The target is a glyoxalase/fosfomycin resistance/dioxygenase domain-containing protein from Gammaproteobacteria.

Target sequence: MLNPFHLSFVVPDKEEAKRFYLDILGCSIGRDNPTWFDILFYGHQITIHQASDKMQAFQIDHFGPILSKEEWLSVLKVCKLNDVEFAANSLIKNEGTEDESGKFLIKDPSGNTLEFKYYLDFERTVG

Starting nanobody, numbered sequentially along the chain: QVQLQESGGGLVQAGGSLRLSCAASGSIPDLNVRGWYRQAPGKQRELVAAINTRDSPRYANSVKGRFTISRDNAANTVYLQMNSLKPEDTAVYYCNVKQLNENLEVIQYWGQGTQVTVSS

In silico complex, binder last:
Amino acid sequence: MLNPFHLSFVVPDKEEAKRFYLDILGCSIGRDNPTWFDILFYGHQITIHQASDKMQAFQIDHFGPILSKEEWLSVLKVCKLNDVEFAANSLIKNEGTEDESGKFLIKDPSGNTLEFKYYLDFERTVG
Amino acid sequence: QVQLQESGGGLVQAGGSLRLSCAASGSIPDLNVRGWYRQAPGKQRELVAAINTRDSPRYANSVKGRFTISRDNAANTVYLQMNSLKPEDTAVYYCNVKQLNENLEVIQYWGQGTQVTVSS
């Protein structure tokens, strides 16, 4: 990936979010400051800010990466074992065909919804 | 198919230390969560400490700074180092393994428990 995207959001408890993204999902930390920090989220940058009286959260509908099937399954297993809240259980469509795809949705501890997807033929779907 | 055996419990004076061990027999998949729970008389079983799928420990607020969870993969054993013990820590301590079955359902195995009694 040549041009990673950047996403930013505000959470009620920055340290709780940090534990989820680093310790549960296994993201790497980037810059780390008293009121915000970066994570390296599947090749992209997300900045997570601590909520304050002057900075309120606005939740994004959902976000997340498109992964290989192997990586998608690995994340799914990690989420199940760590009692992560699912917003939607895993679903595989067209299993066994070239059009096979899968998705699941989880909640982070701040109420953000993350969607993890794979497409078996990634190039046909996303180019 | 996994059997867990706790050891190291006993009677100790307040301020003392104990080290609990949880030996596992049988095969545990690489992706697992190992933990310690405790149950005092008349109370529900509660999480004390766990090592998550990334080897990251977490602790109940009541034991942070006093207890340390660790594991020795070669011995297939998980430890709970308990320092600065208080009478409130008196309980039966259980070790636990969470793993996935072939249908990706979480299954848990429990040991039989080891008594820890902290006297004033």
């Amino acid at each position: 990936m040549l041009n990673p995207f950047h996403l930013s959001f505000v959470v009620p408890d920055k340290e709780e979010a940090k534990r989820f993204y680093l310790d549960i999902l296994g993201c790497s930390i980037g810059r780390d400051n008293p009121t915000w920090f970066d994570i390296l989220f599947y090749g992209h940058q997300i900045t997570i800010h601590q909520a304050s009286d002057k900075m309120q959260a606005f939740q994004i509908d959902h976000f997340g990466p498109i992964l290989s099937k192997e990586e998608w399954l690995s994340v799914l297993k990690v989420c199940k074992l760590n009692d992560v809240e699912f917003a939607a259980n895993s679903l595989i469509k067209n299993e066994g065909t070239e059009d096979e795809s899968g998705k699941f949705l989880i909640k982070d501890p701040s109420g953000n919804t993350l969607e993890f997807k794979y497409y078996l033929d990634f190039e046909r779907t996303v180019g | 198919q996994v059997q867990l055996q706790e050891s190291g419990g006993g009677l100790v004076q307040a301020g003392g230390s104990l080290r609990l061990s949880c030996a596992a027999s049988g095969s545990i998949p690489d992706l697992n969560v190992r933990g310690w729970y405790r149950q005092a008389p008349g109370k529900q079983r509660e999480l004390v400490a766990a090592i998550n799928t990334r080897d990251s420990p977490r602790y109940a607020n009541s034991v942070k700074g006093r207890f340390t969870i660790s594991r020795d993969n070669a011995a297939n054993t998980v430890y709970l180092q308990m320092n600065s013990l208080k009478p409130e820590d008196t309980a039966v301590y259980y070790c636990n393994v969470k793993q996935l079955n072939e249908n990706l359902e979480v299954i848990q195995y429990w040991g039989q428990g080891t008594q820890v009694t902290v006297s004033s």

All structures and effects on binding described here are computed predictions, not measurements.

## Design 1: K98N and V106E

The call for K98N with V106E is that predicted binding is sharply down from the starting nanobody. In that nanobody's CDR3, K98 forms a salt bridge with target D83 and V106 rests against target K80. The variant has no reliable modelled pose, so its contacts are unknown. Asparagine cannot supply the positive charge, and glutamate replaces a nonpolar surface, so either could be responsible.

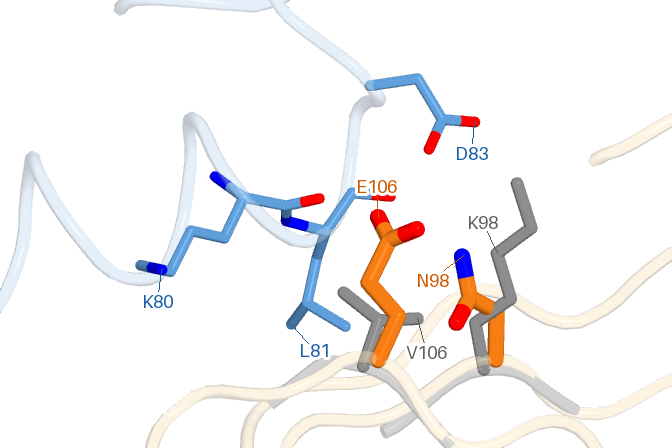
K98N and V106E laid onto the earlier pose near target K80, L81 and D83, with old side chains gray, new ones orange and target residues blue. Dashes in these pictures mark polar contacts in a single prediction; the description keeps to bonds found in a majority of the models.

## Design 2: K98L and L100I

The K98L, L100I variant is predicted to bind less tightly than the running best, still the starting nanobody. In CDR3, I100 keeps leucine's contacts with target K77, K80 and L81. L98 gives up the salt bridge to target D83 and only grazes L81, while binder L31 loses touch with L81. The missing charge pair is a plausible cause, though it is not tested alone.

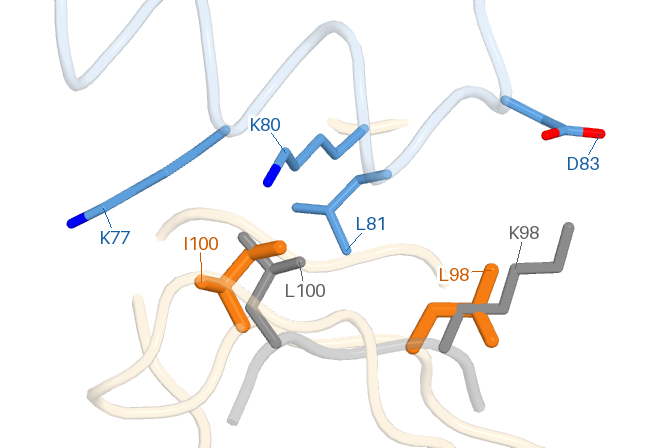
L100I and K98L beside target K77, K80, L81 and D83.

## Design 3: T53Y and R54S

With T53Y and R54S in CDR2, the nanobody is a looser predicted binder than the running best. Y53 keeps threonine's packing on target L81 and hydrogen bond to N82, adding contact with V78 and a hydrogen bond to the I24 backbone. S54, however, loses arginine's hold on target D23 and G26, and binder L104 loses its backbone hydrogen bond to target K80. These losses may outweigh what the ring adds.

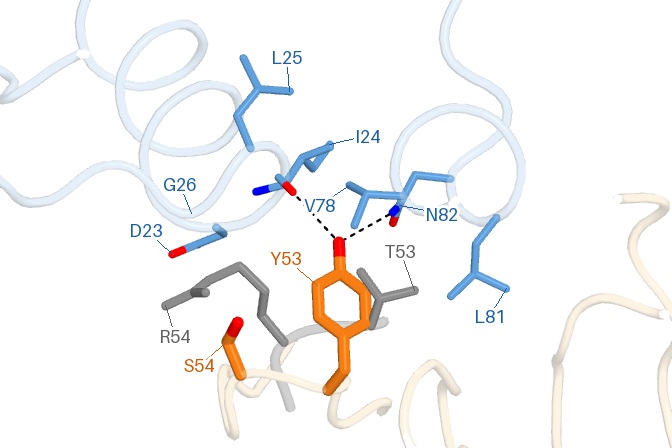
T53Y and R54S with target D23, I24, G26, V78, L81 and N82.

## Design 4: L31V and S56V

On L31V with S56V, computed binding drops steeply. L31 in CDR1 normally lies against target K77, V78 and L81, while S56 in CDR2 just brushes target D23. The variant cannot be placed with confidence. The shorter valine at 31 may fail to reach the helix, but its effect cannot be separated from that of S56V.

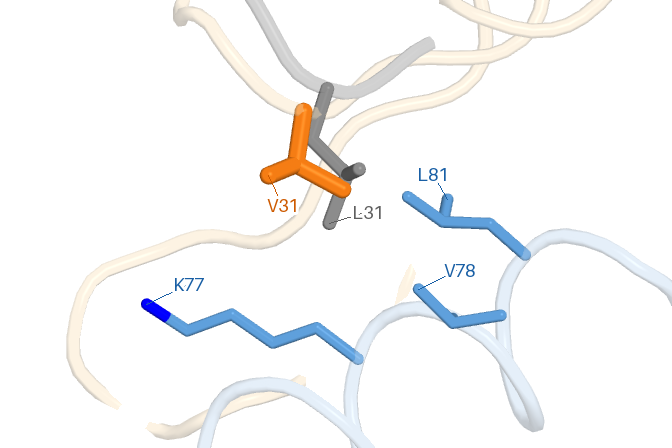
L31V near target K77, V78 and L81.

## Design 5: T53S and S56I

Set against the running best, the T53S, S56I variant is predicted to bind more weakly. Serine lacks threonine's methyl group, and position 53 no longer holds target L81 or N82. I56 settles against target D23, but binder R54 leaves D23 and G26. Binder R58 gains a salt bridge to target D83 and a hydrogen bond to the N82 backbone, which apparently do not make up for the losses.

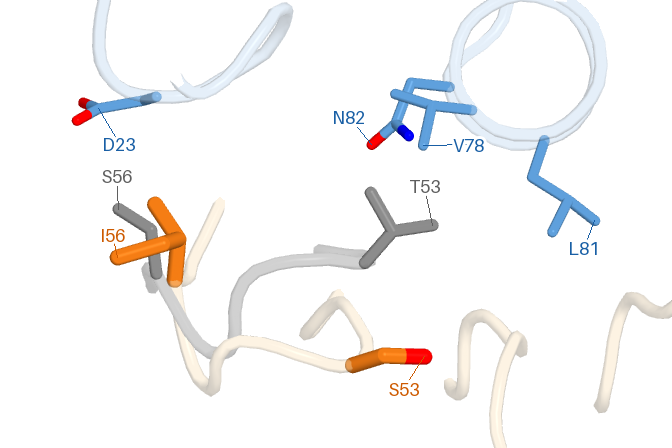
T53S and S56I with target D23, V78, L81 and N82.

## Design 6: L100Q and L104N

The read on L100Q with L104N is a large loss in predicted affinity. Both CDR3 leucines lie against target K77 and K80, with L100 also reaching L81 and L104 making a backbone hydrogen bond to K80. No dependable pose emerges for the variant. Lysine has a long hydrocarbon stem beneath its charge, and polar amides probably cover such stems less well than leucines do.

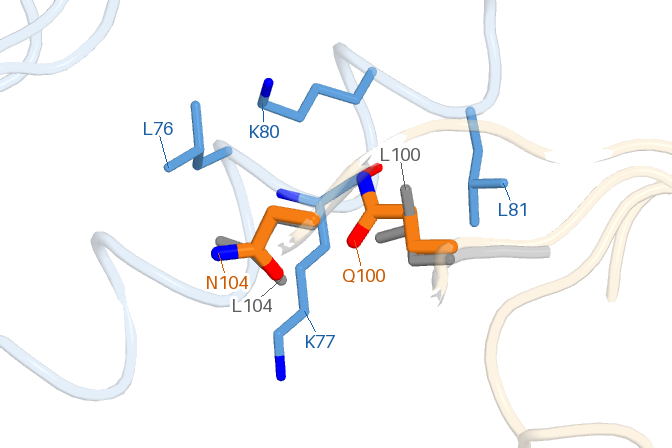
L100Q and L104N laid onto the earlier pose beside target L76, K77, K80 and L81.

## Design 7: N32L and L104E

For N32L with L104E, the call is that predicted binding is far down. N32 in CDR1 has only a glancing contact with target L81, whereas binder L104 sits against target K77 and K80. The variant's placement is too uncertain to show new contacts. Glutamate might seem a natural partner for lysines, but this spot may need nonpolar packing more, and N32L could also do harm.

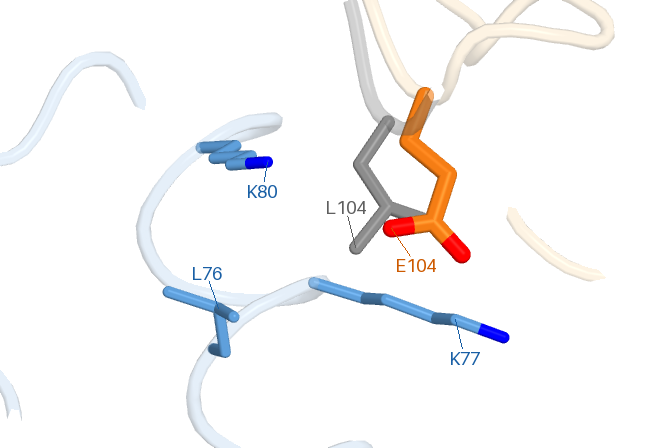
L104E near target L76, K77 and K80.

## Design 8: S56V and L100I

The S56V, L100I variant is predicted to bind more tightly than the running best. Where serine only brushed target D23, V56 packs against it. I100 retains the contacts with target K77, K80 and L81, although binder L31 slips off L81. Fuller contact at D23 is a plausible source of the gain, but neither substitution is isolated, and each has appeared in a losing pair. Both carry forward in the new running best.

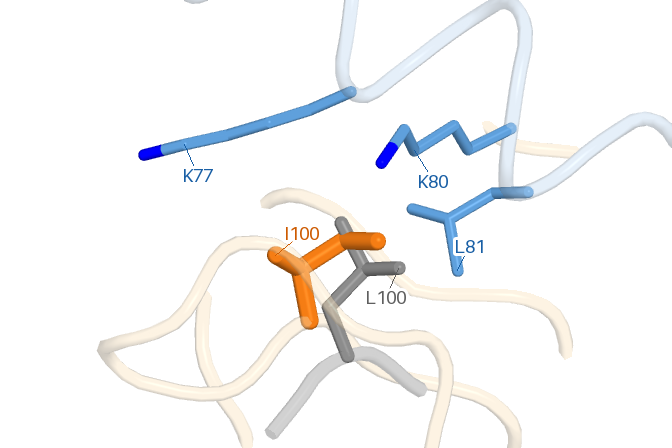
L100I against target K77, K80 and L81.

## Design 9: T53I and R54S

T53I with R54S gives a much looser predicted binder than the new running best, and no trustworthy pose. Isoleucine keeps threonine's branched shape but lacks the hydroxyl that can hydrogen bond to target N82. Serine is probably too short to replace arginine against target D23 and G26. Either change could unsettle CDR2.

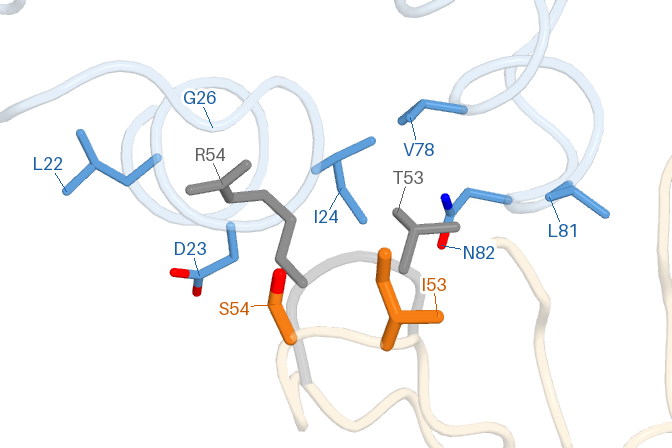
R54S and T53I near target D23, I24, G26, V78, L81 and N82.

## Design 10: L31F and V56S

With L31F and V56S, modelled binding falls a long way. F31 touches target V78 but loses leucine's contact with K77, and binder T53 comes away from target L81 and N82. The restored S56 touches and hydrogen bonds to target D23, and binder R58 forms a salt bridge with target D83. The bulky ring may displace the neighbouring loop, though the reversion at 56 could also contribute.

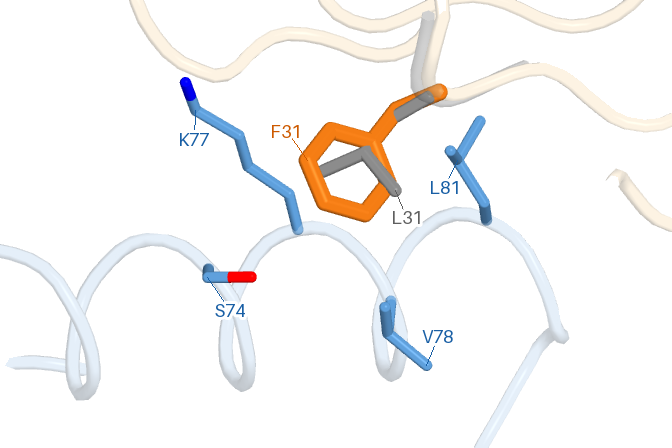
L31F beside target S74, K77, V78 and L81.

## Design 11: T53L and V106D

Compared with the running best, the T53L, V106D variant is predicted to bind far more weakly. Leucine removes the hydroxyl from the binder residue facing target L81 and N82, and aspartate replaces the valine lying on target K80. With no reliable pose, the cause is uncertain. As in design 1, an acid at 106 brings no evident benefit from the nearby lysine.

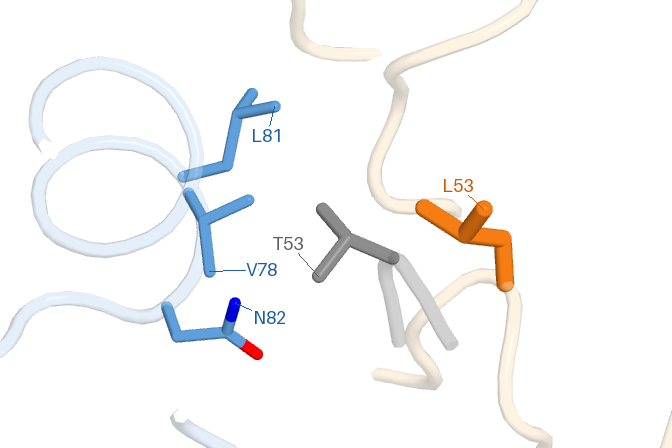
T53L near target V78, L81 and N82.

## Design 12: N52Y and T53L

The read on N52Y with T53L is a loss in predicted affinity. In CDR2, Y52 trades asparagine's hydrogen bond to the target D23 backbone for one to D83, and leans on N82. L53 lies against target V78, L81 and N82, with a backbone hydrogen bond to N82, while binder L31 loses V78. The new contacts look reasonable and do not clearly explain the decline.

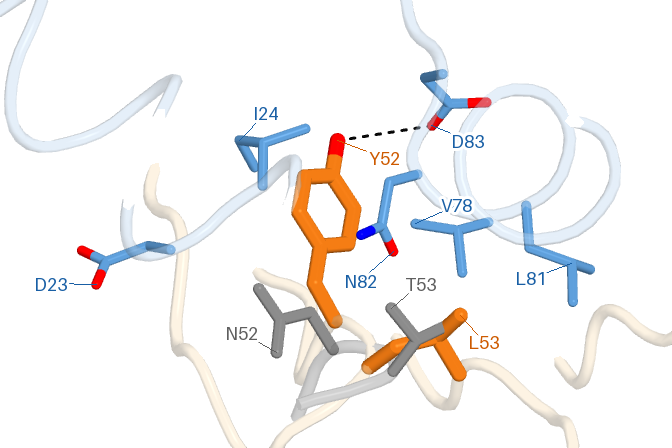
T53L and N52Y with target D23, I24, V78, L81, N82 and D83.

## Design 13: K98M and I100W

The call for K98M with I100W is that computed binding is sharply down, and the variant has no convincing pose. Methionine resembles lysine in shape but cannot form the salt bridge to target D83. Tryptophan may be too large for isoleucine's place against target K77, K80 and L81. Lost charge and crowding are both possible explanations.

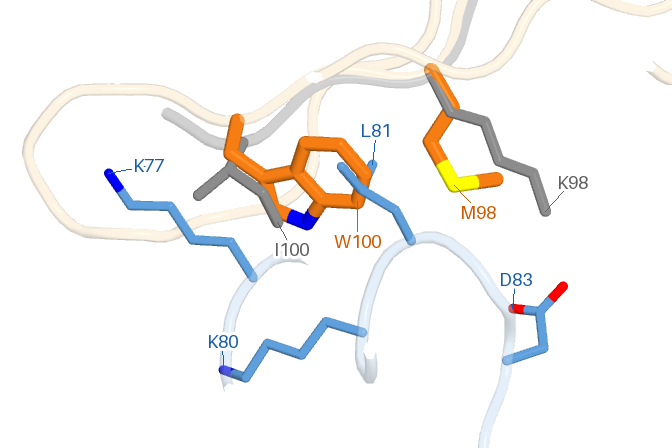
I100W and K98M laid onto the earlier pose near target K77, K80, L81 and D83.

## Design 14: T53M and Q99K

The T53M, Q99K variant is predicted to bind much less tightly than the running best. M53 makes no lasting contact where threonine held target L81 and N82, and binder L31 loses target V78. K99 in CDR3, like the glutamine before it, only skims target L81. Binder R58 again pairs with target D83, but this seems a poor exchange for the lost grip on the helix.

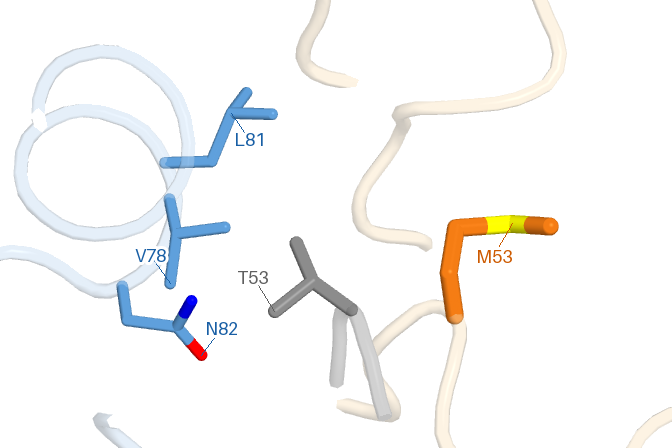
T53M near target V78, L81 and N82.

## Design 15: L31G and T53D

L31G with T53D yields a far looser predicted binder than the running best, with no settled pose. Glycine removes the side chain that covers target K77 and V78 and may make CDR1 more flexible. Aspartate puts a charge where threonine meets the nonpolar target L81. Both changes plausibly weaken packing on the same helix.

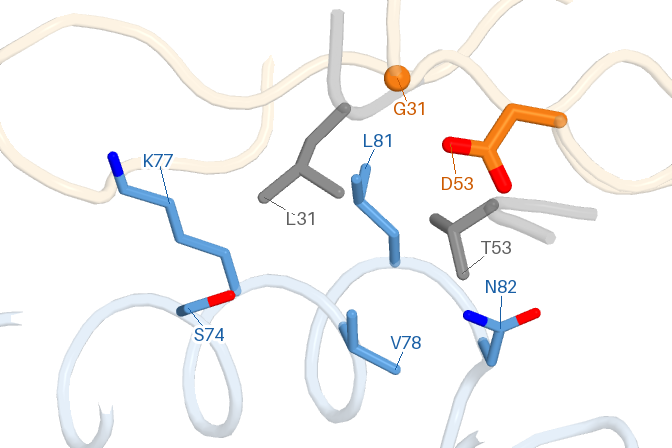
L31G and T53D near target S74, K77, V78, L81 and N82.

## Design 16: R54Y and L104I

On R54Y with L104I, predicted binding goes down. Y54 keeps arginine's contact with target G26 but not D23. In the running best, binder L104 lies on target L73 and K77, whereas I104 lies on L76 and K77, preserving the backbone hydrogen bond to K80. Binder I100 loses target K80, and binder T53 loses target L81 and N82, perhaps because the neighbouring ring shifts CDR2.

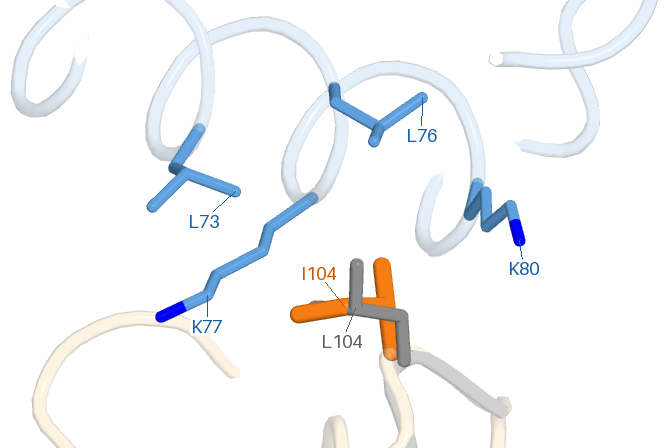
L104I among target L73, L76, K77 and K80.

## Design 17: V56Y and V106D

Against the running best, the V56Y, V106D variant is predicted to bind far more weakly. These binder valines rest on target D23 and K80 respectively, and without them no pose is dependable. Tyrosine may crowd D23, while aspartate removes a nonpolar contact with K80. The acid at 106 is a recurring suspect, though always accompanied by another substitution.

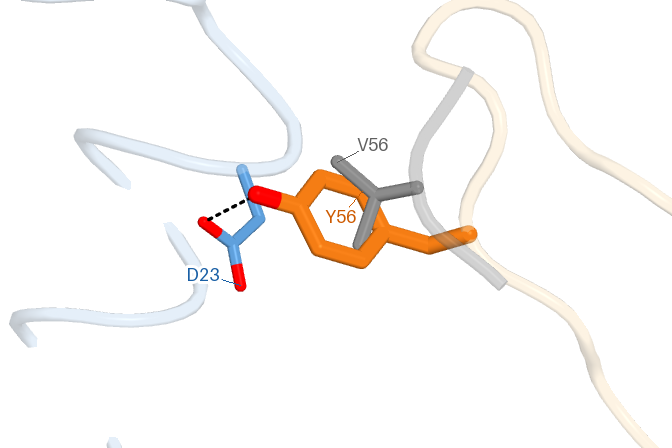
V56Y near target D23.

## Design 18: R54L and L104I

The read on R54L with L104I is a gain in predicted affinity. L54 stays against target D23 while giving up G26. I104 again moves from target L73 to L76, keeping K77 and the backbone hydrogen bond to K80, and binder I100 again loses K80. This time binder T53 holds on to target L81 and N82.

Design 16 differs only at position 54, so leucine is favored over tyrosine there, possibly because it preserves the D23 contact and leaves T53 in place. The gain over the running best cannot be assigned to either substitution alone, and both are kept.

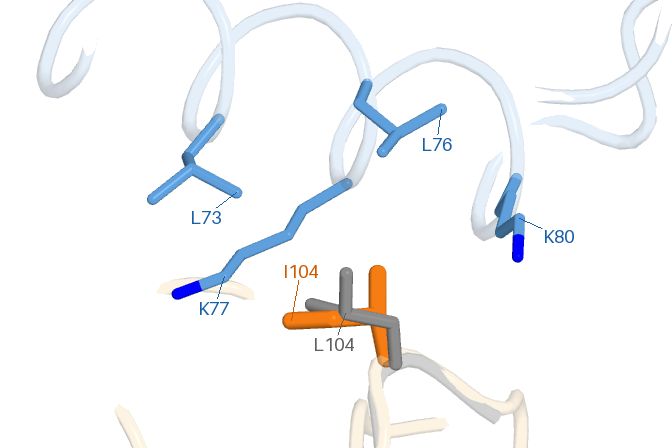
L104I with target L73, L76, K77 and K80.

## What the target wants from a binder

The best design overall is design 18, carrying R54L, S56V, L100I and L104I. It is predicted to bind more tightly than the starting nanobody, with moderate confidence in the modelled interface.

Final sequence: QVQLQESGGGLVQAGGSLRLSCAASGSIPDLNVRGWYRQAPGKQRELVAAINTLDVPRYANSVKGRFTISRDNAANTVYLQMNSLKPEDTAVYYCNVKQINENIEVIQYWGQGTQVTVSS

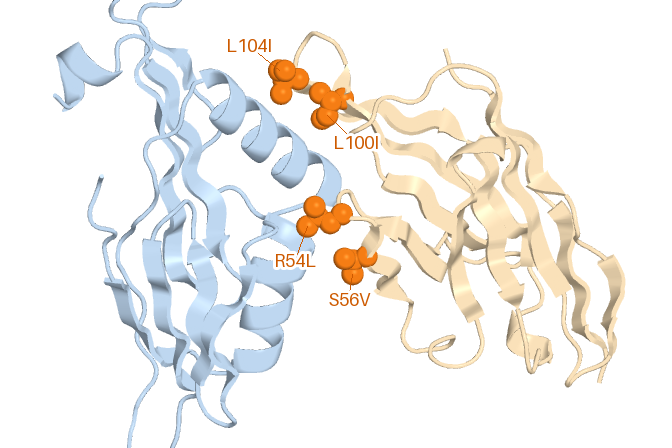
The final complex, with the target pale blue, the binder pale orange and side chains that differ from the start as orange spheres.

The predictions favor medium-sized aliphatic side chains along the target helix spanning L76 to N82. Binder L31 covers target K77 and V78, V33 meets L81, I100 lies on K77 and L81, I104 on L76 and K77, and V106 on K80. The target lysines here appear to serve largely as packing surfaces. At target D23, the favored design likewise uses aliphatic residues, binder L54 and V56.

The predictions also favor keeping the polar anchors. Binder K98 supplies a positive charge for target D83, and N52 hydrogen bonds to the target D23 backbone. Binder T53 combines packing on target L81 with a hydrogen bond to N82, and every design that replaces it fares worse.

Substitutions come in pairs throughout, so individual warnings remain inferences. The predictions argue against acids at binder positions 104 and 106, polar amides at 100 and 104, an uncharged residue at 98, and shortening 31 or putting serine at 54. Aromatic rings at 31, 52, 53, 54, 56 and 100 appear only in designs with weaker predicted binding, as does a salt bridge from binder R58 to target D83. Modest changes that preserve the helix packing and polar anchors fare best.